Interviewer: The target is a hemerythrin-like domain-containing protein from Planctomycetota, possibly just one domain of it: MEHRILDHVKQALRVTLDWKAPAIGMPRKMASVQFTTKSFARHLLRMMDLEEQDGYMAVVLEEKPHLEHRVRQLERQHRNFRNTLGELAPHIEAMQALPEDEFEFISSRILELLDRVDQHDLEEVELLQETLLCDVGGEG

The starting design is a 79-residue minibinder: MITLEEIEKMSKEELAKIAAKILKAIKNKDSPETQFIISLIELLKESDNSKDRKSLMFAIIEALKEDPDLRDIIDEIFE

Co-folded model of the target and the binder:
Amino acid sequence: MEHRILDHVKQALRVTLDWKAPAIGMPRKMASVQFTTKSFARHLLRMMDLEEQDGYMAVVLEEKPHLEHRVRQLERQHRNFRNTLGELAPHIEAMQALPEDEFEFISSRILELLDRVDQHDLEEVELLQETLLCDVGGEG
Amino acid sequence: MITLEEIEKMSKEELAKIAAKILKAIKNKDSPETQFIISLIELLKESDNSKDRKSLMFAIIEALKEDPDLRDIIDEIFE
Repeated sequence: MEHRILDHVKQALRVTLDWKAPAIGMPRKMASVQFTTKSFARHLLRMMDLEEQDGYMAVVLEEKPHLEHRVRQLERQHRNFRNTLGELAPHIEAMQALPEDEFEFISSRILELLDRVDQHDLEEVELLQETLLCDVGGEG
Repeated sequence: MITLEEIEKMSKEELAKIAAKILKAIKNKDSPETQFIISLIELLKESDNSKDRKSLMFAIIEALKEDPDLRDIIDEIFE
């Protein structure tokens, strides 16, 4: 459920970032990106909390201890996402007041974060498939 | 009341009808939030991709839920 919600919020954010400003005006694009990024950040933080406390990470460590290094790598990625969100937060709050060149730079940072979260999700699926190999053969 | 699963099942035509109802309902509100909801609706209408349209509708509904002045529109649209 939380991954499906996050997938939709990520896609909406990518669409707003790709929206050509000359057609609608920069203020409307900035407001749309600002709102959608805040929604993305909220859902990403909730998902990471769930995975760390009540989710798959504890199950993998208990069931397949030899995969500990991969779980730790995913946890490091979670910390990096939290740090990146913290660095971006004041710029996101002030986004509608940013000069256009700063908006474009912050937008590129958001795109980089989205790409890293997509890669993180793929690594997560791969880990879960490997954890299940002895029973069912990799259904994620 | 609308669920993610219900949004995911909607056709392009159903999403367009719902977006039009939302647009009519929010045009009578002079909230700053209406401007970006209108922008998301325009993006939804211009989208060629079914996943994009559904994701944009989800974002529109999330925006309506977060604003106390707009929250009641969800009940009016989805009854």

Where do they meet?

Designer: On a mostly helical surface of the target, running from R4 to W19 and from R28 to H43. The binder faces it with helices 1, 3 and 4. Every structure and outcome here is computed, with no experiment behind it. Each variant is compared with the baseline, the best design so far, and changes are always to the binder.

Interviewer: Loop residue S47 has no steady contact with the target. Does binding survive S47Q intact?

Designer: Yes, predicted binding is about the same. Glutamine reaches target V15, but that touch apparently adds little, so the baseline stands.

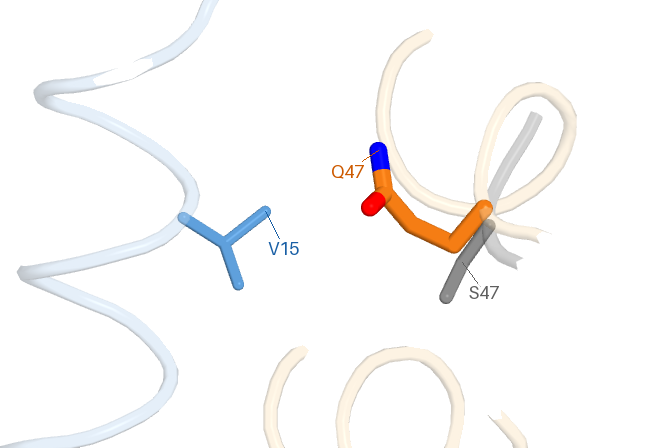
S47Q near target V15, with the old side chain gray, the new one orange and target residues blue. Here and below, any dashes link polar atoms that lie close in one sampled model; only those that persist from model to model count as bonds in the text.

Interviewer: A63, in helix 4, rests on target F35. How does the A63L variant bind compared with the baseline?

Designer: Far more weakly, the prediction says, and no reliable pose emerges. The space beside that ring probably fits a methyl group but not a leucine.

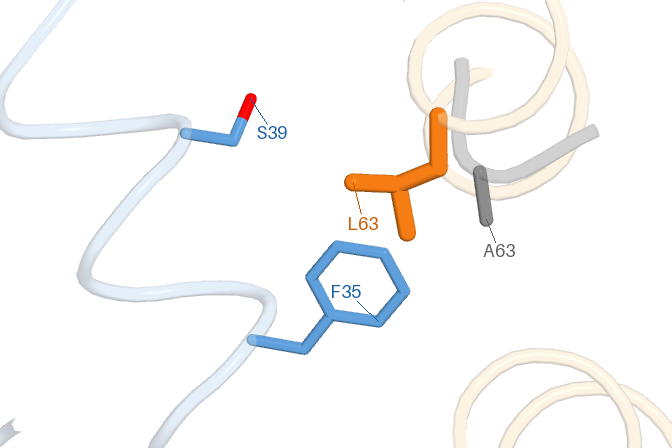
A63L with target F35 and S39.

Interviewer: L4, in helix 1, lies against target R4, I5 and H8. Would L4Q tighten or loosen the grip?

Designer: Loosen it, in the model, leaving the binder's placement uncertain. A polar amide is likely a poor substitute for leucine against I5.

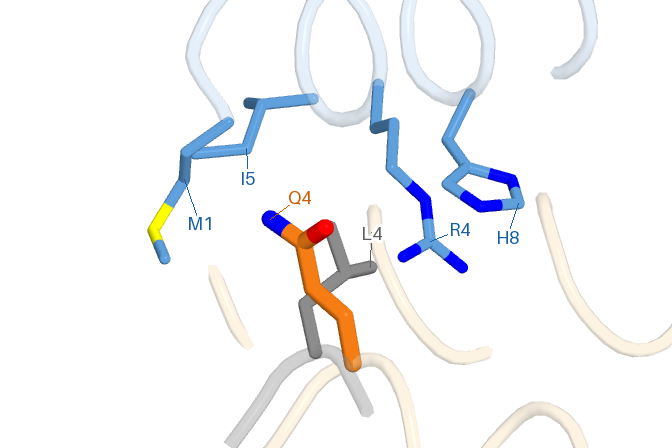
L4Q with target M1, R4, I5 and H8.

Interviewer: Nearby, E8 forms a salt bridge with target R4, and both hydrogen-bonds to and leans on target H8. Which way, if any, would E8R move binding?

Designer: Sharply downward, by prediction, with no dependable pose. Reversing the charge presumably turns attraction to R4 into repulsion.

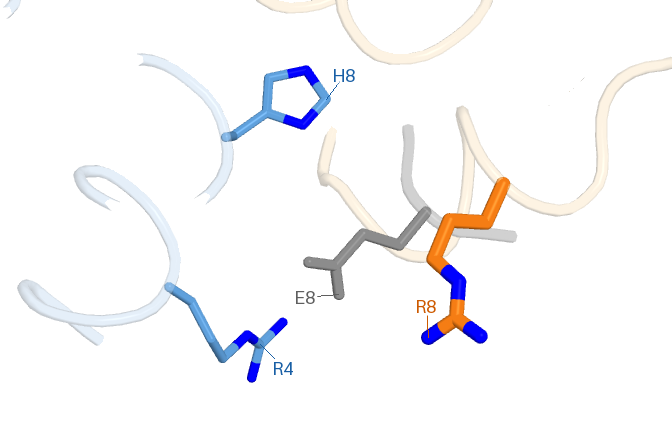
E8R with target R4 and H8.

Interviewer: In helix 4, S55 hydrogen-bonds to target H8 and nestles against H8, Q11 and A12, while A59 grazes A12 and F35. Is S55W+A59R likely to be harmful?

Designer: Yes, it is predicted to be very harmful, and no convincing complex forms. Bulky side chains probably hold the helices apart where small ones let them approach, though neither change can be blamed individually.

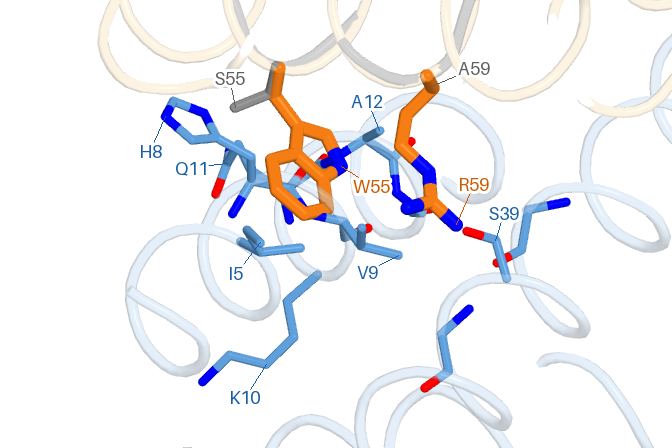
S55W+A59R laid onto the earlier design's pose, with target residues including H8, Q11, A12 and T36.

Interviewer: In helix 3, binder S39 touches target W19 and hydrogen-bonds to R28, and E46 only brushes W19. Is the interaction reinforced by S39T+E46R?

Designer: No, it is likely left as is. Threonine keeps serine's contacts and reaches target I24, and arginine lies on W19. The extra contact brings no clear predicted gain, so the starting design remains the baseline.

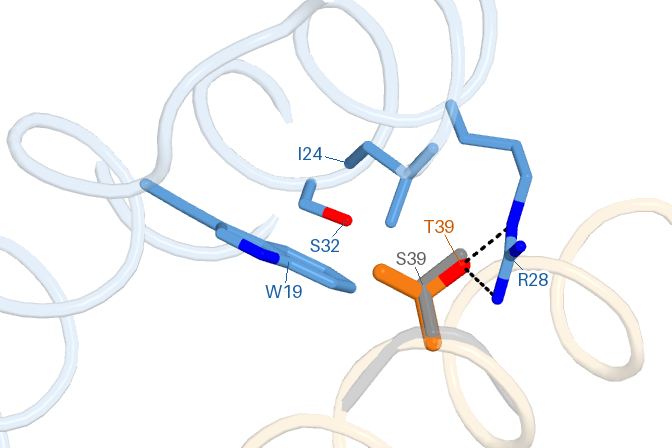
The S39T change with target W19, I24, R28 and S32.

Interviewer: Now pair that threonine with a change at K45, which has no lasting target contact. Does binding survive S39T+K45S?

Designer: Yes, and predicted binding improves, making this the baseline. T39 keeps the W19 contact and the bond to R28, S45 stays clear of the target, and binder E62 gains a salt bridge with target R42. That bridge may help, but the credit can't be assigned to either change.

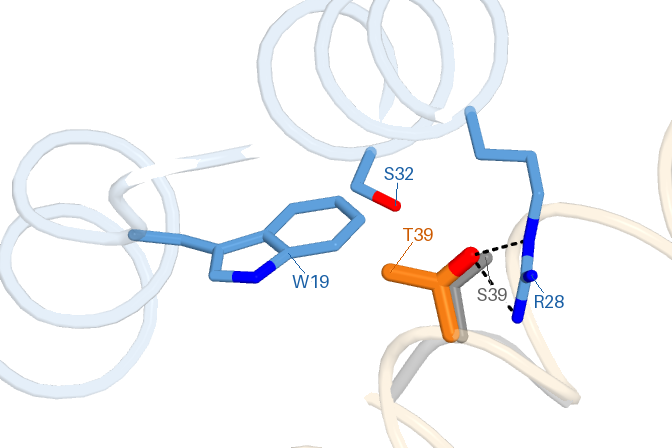
The S39T change with target W19, R28 and S32.

Interviewer: L56, in helix 4, sits on target A12 and V15. Describe how the L56N variant compares.

Designer: Its computed binding is much weaker, with no settled pose. Those nonpolar side chains offer asparagine's amide nothing to bond with, which likely makes it costly to bury.

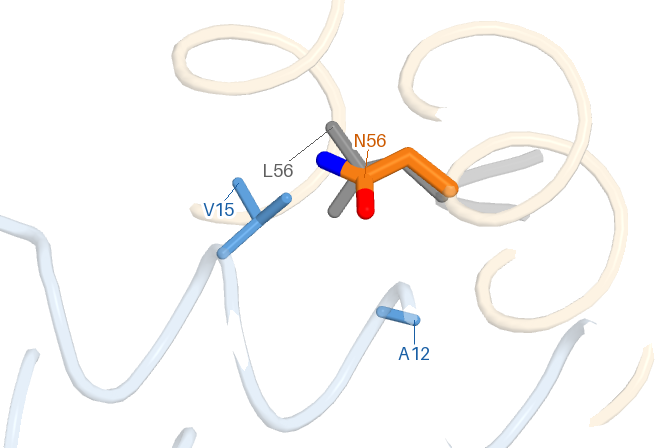
L56N with target A12 and V15.

Interviewer: K51, in the same helix, lies against target Q11. Would K51Y tighten or loosen the hold?

Designer: Tighten it greatly, the model says, and Y51 joins the baseline. Tyrosine covers target H8 as well as Q11. A broad, rigid ring plausibly packs better there than a flexible, charged chain.

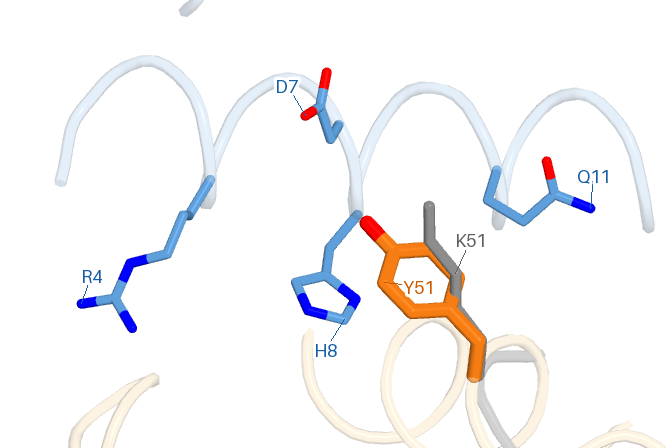
K51Y with target R4, D7, H8 and Q11.

Interviewer: L43, in helix 3, meets target V15, T16 and W19. In what direction would L43H move binding?

Designer: Steeply downward, as modelled. Histidine keeps V15 and W19 but loses T16, and its polar ring seems ill-suited to this largely greasy patch.

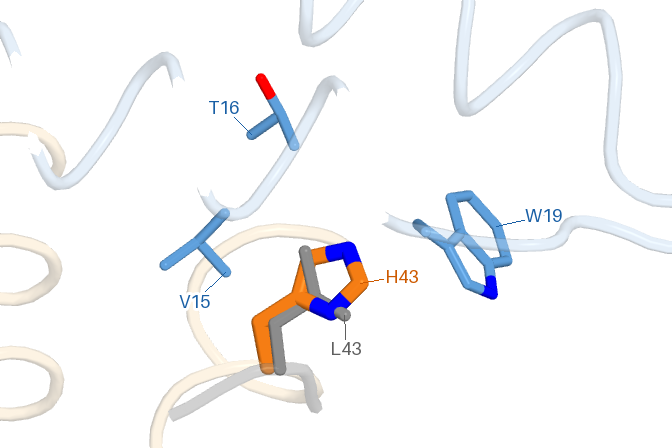
L43H with target V15, T16 and W19.

Interviewer: Is L43Y, a larger ring in place of that leucine, likely to be harmful?

Designer: Yes, the predicted loss is again large. Tyrosine also touches V15 and W19 while missing T16. Both failures suggest that leucine's branched shape fits where a flat ring does not.

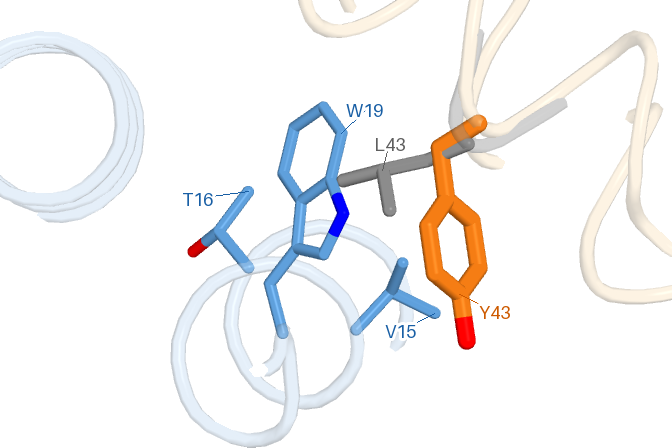
L43Y with target V15, T16 and W19.

Interviewer: Y51 now covers target H8 and Q11. Is the interaction reinforced by Y51R?

Designer: No, it is expected to be badly undermined. Arginine leaves H8 and hardly reaches Q11. Farther off, binder F36 loses target A31, and T39 stops packing against R28. Like lysine, a long cation seems unable to replace the ring.

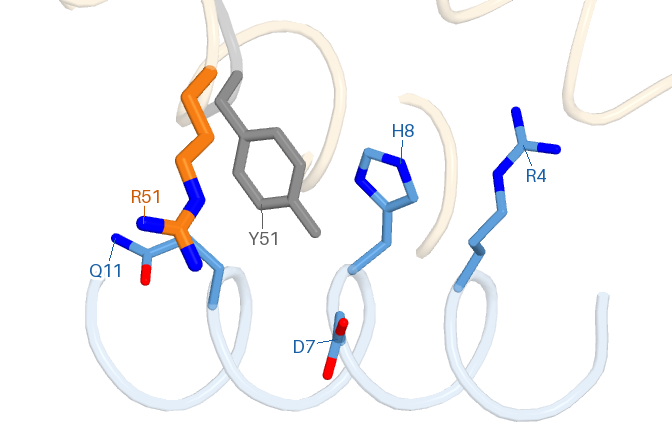
Y51R with target R4, D7, H8 and Q11.

Interviewer: E8 still pairs with target R4 and H8, and E62, in helix 4, bridges to R42 and hydrogen-bonds to H43. Does binding survive E8R+E62Q intact?

Designer: No, predicted binding weakens greatly. R8 keeps a hydrogen bond to H8 but puts positive charge beside R4, while Q62 only skims target F35 and H43. Both salt bridges vanish. E8R was damaging alone, so the cost of E62Q is unclear.

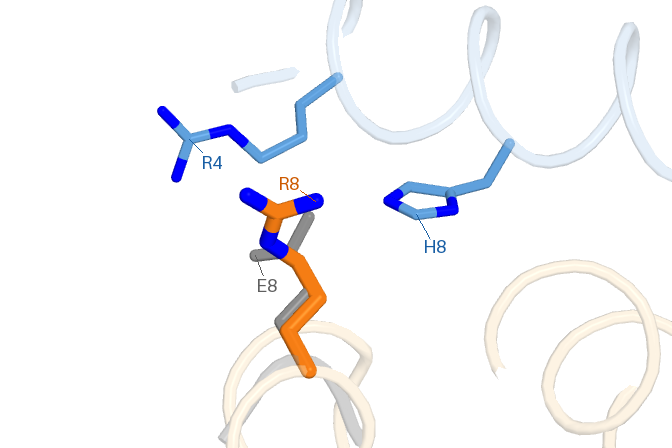
The E8R change with target R4 and H8.

Interviewer: Back to L4, against target R4, I5 and H8. How does L4F compare with the baseline?

Designer: It is predicted to bind far more weakly. Phenylalanine keeps those neighbors and adds target M1, so the contacts don't explain the loss. Since glutamine also falls short, this spot may need both leucine's shape and its nonpolar character.

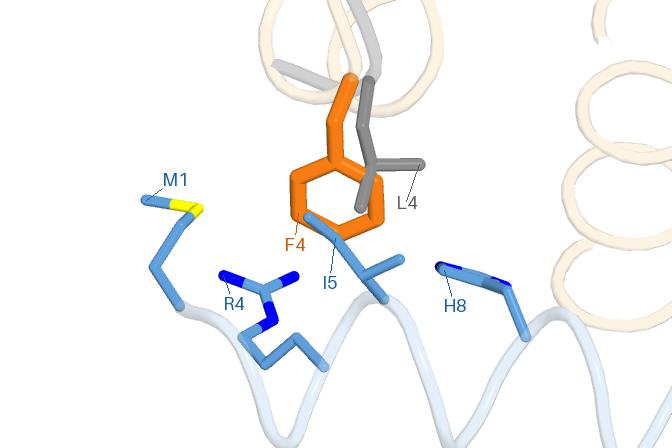
L4F with target M1, R4, I5 and H8.

Interviewer: Would L56I, swapping the leucine on target A12 and V15 for its isomer, tighten or loosen the grip?

Designer: Loosen it considerably, by prediction. Isoleucine holds V15 but not A12, and a new hydrogen bond from binder Y51 to the backbone of target H8 doesn't compensate. Branching nearer the backbone may spoil the fit, so being nonpolar seems insufficient.

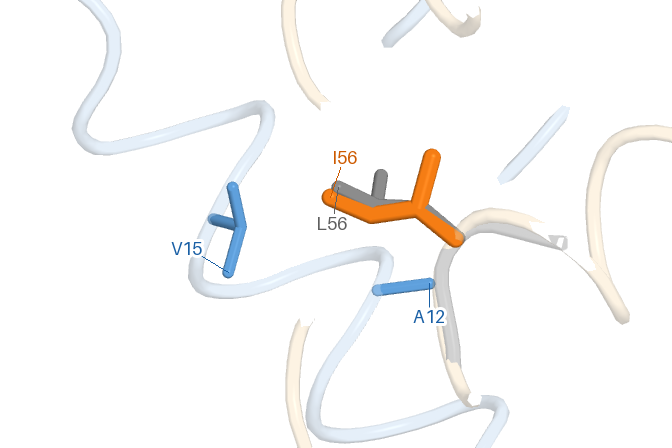
L56I with target A12 and V15.

Interviewer: Next to Y51, with its ring on target H8 and Q11, D52 hydrogen-bonds to Q11 and contacts Q11 and V15. Which way would Y51K+D52N move binding?

Designer: Downward, in the prediction. N52 keeps aspartate's contacts, whereas K51 touches only Q11. Undoing the tyrosine is the likelier cause, although D52N isn't examined alone.

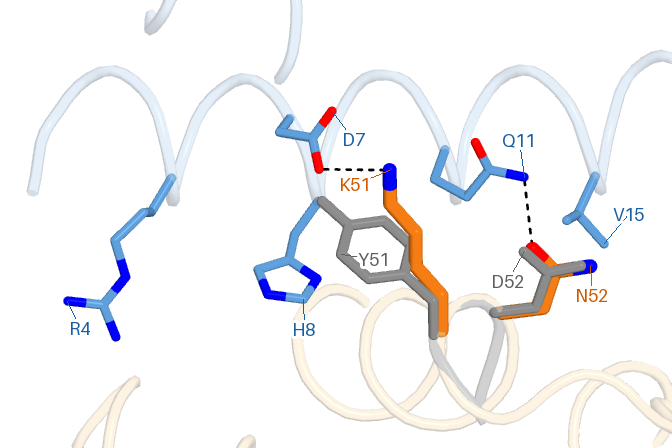
Y51K+D52N with target R4, D7, H8, Q11 and V15.

Interviewer: Is E8W likely to be harmful, replacing the glutamate that engages target R4 and H8?

Designer: Yes, severely so in the model, which finds no trustworthy pose. Tryptophan cannot form the salt bridge and adds bulk. Together with arginine's result, that suggests a need for negative charge here.

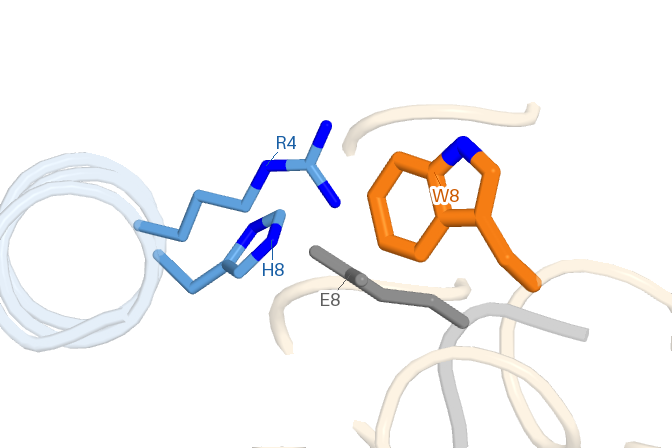
E8W with target R4 and H8.

Interviewer: F36, in helix 3, presses on target A31, S32 and F35. Is the interaction reinforced by F36V?

Designer: Yes, it is predicted to strengthen, and V36 enters the baseline. Valine touches the same residues, and T39 no longer packs against target R28. Those contacts don't account for the gain, though a compact side chain may seat more easily.

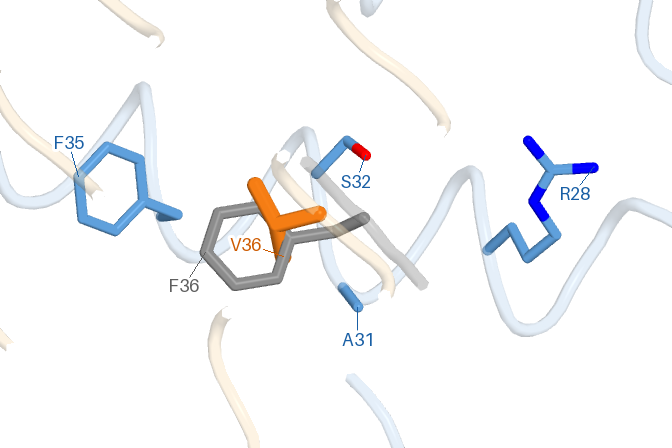
F36V with target R28, A31, S32 and F35.

Interviewer: V36 now occupies that patch, and E62 lies on target F35 while bonding to R42 and H43. Does binding survive V36Q+E62N?

Designer: No, computed binding falls a long way. Q36 keeps A31 and F35 and hydrogen-bonds to the backbone of S32, but N62 loses the salt bridge and scarcely meets H43. Binder E5 also slips off target M1, and E66 off F35. Lost charge at 62 or added polarity at 36 could each be responsible.

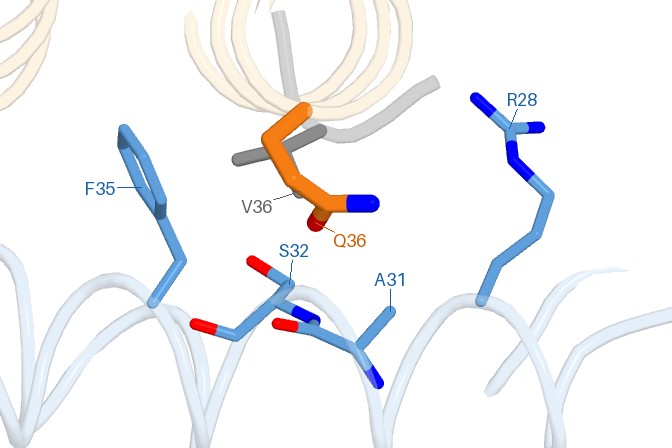
The V36Q change with target R28, A31, S32 and F35.

Interviewer: Which design comes out best overall?

Designer: The one carrying F36V+S39T+K45S+K51Y. Its modelled interface is confident, and it is predicted to bind far better than the start: MITLEEIEKMSKEELAKIAAKILKAIKNKDSPETQVIITLIELLSESDNSYDRKSLMFAIIEALKEDPDLRDIIDEIFE

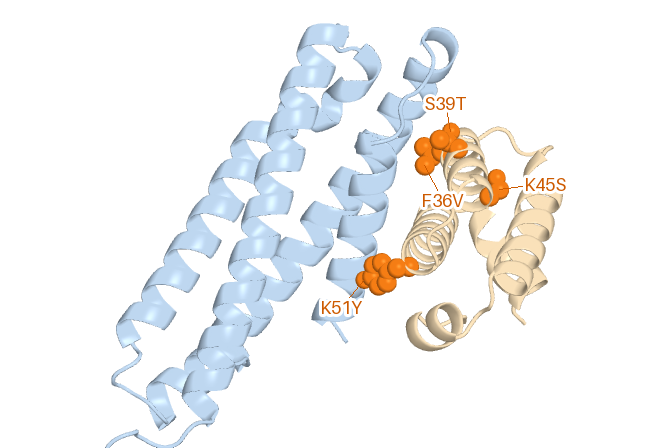
The final complex, with the target pale blue, the binder pale orange and the side chains that differ from the start as orange spheres.

Interviewer: So what does this target want from a binder?

Designer: The predictions favor closely fitted nonpolar side chains. That means leucine at binder position 4 against target I5, at 43 against V15, T16 and W19, and at 56 against V15. An aromatic ring at 51, over target H8 and Q11, gives the largest modelled gain, and valine outdoes phenylalanine at 36. Binder F58 covers target I5 and V9, though it is never varied.

They also favor acids facing the target's arginines, most clearly E8 opposite R4. Binder E62 and E66 pair with target R42, and E42 with R28, although their separate contributions are unknown. Binder T39 and D52 add hydrogen bonds to target R28 and Q11. Small residues suit position 63, and probably 55 and 59.

What the predictions discourage is positive charge at 8 or 51, bulk where the helices approach closely, and replacing those leucines with polar residues, rings or, at 56, even isoleucine. Simply touching more of the target is no guarantee of better predicted binding.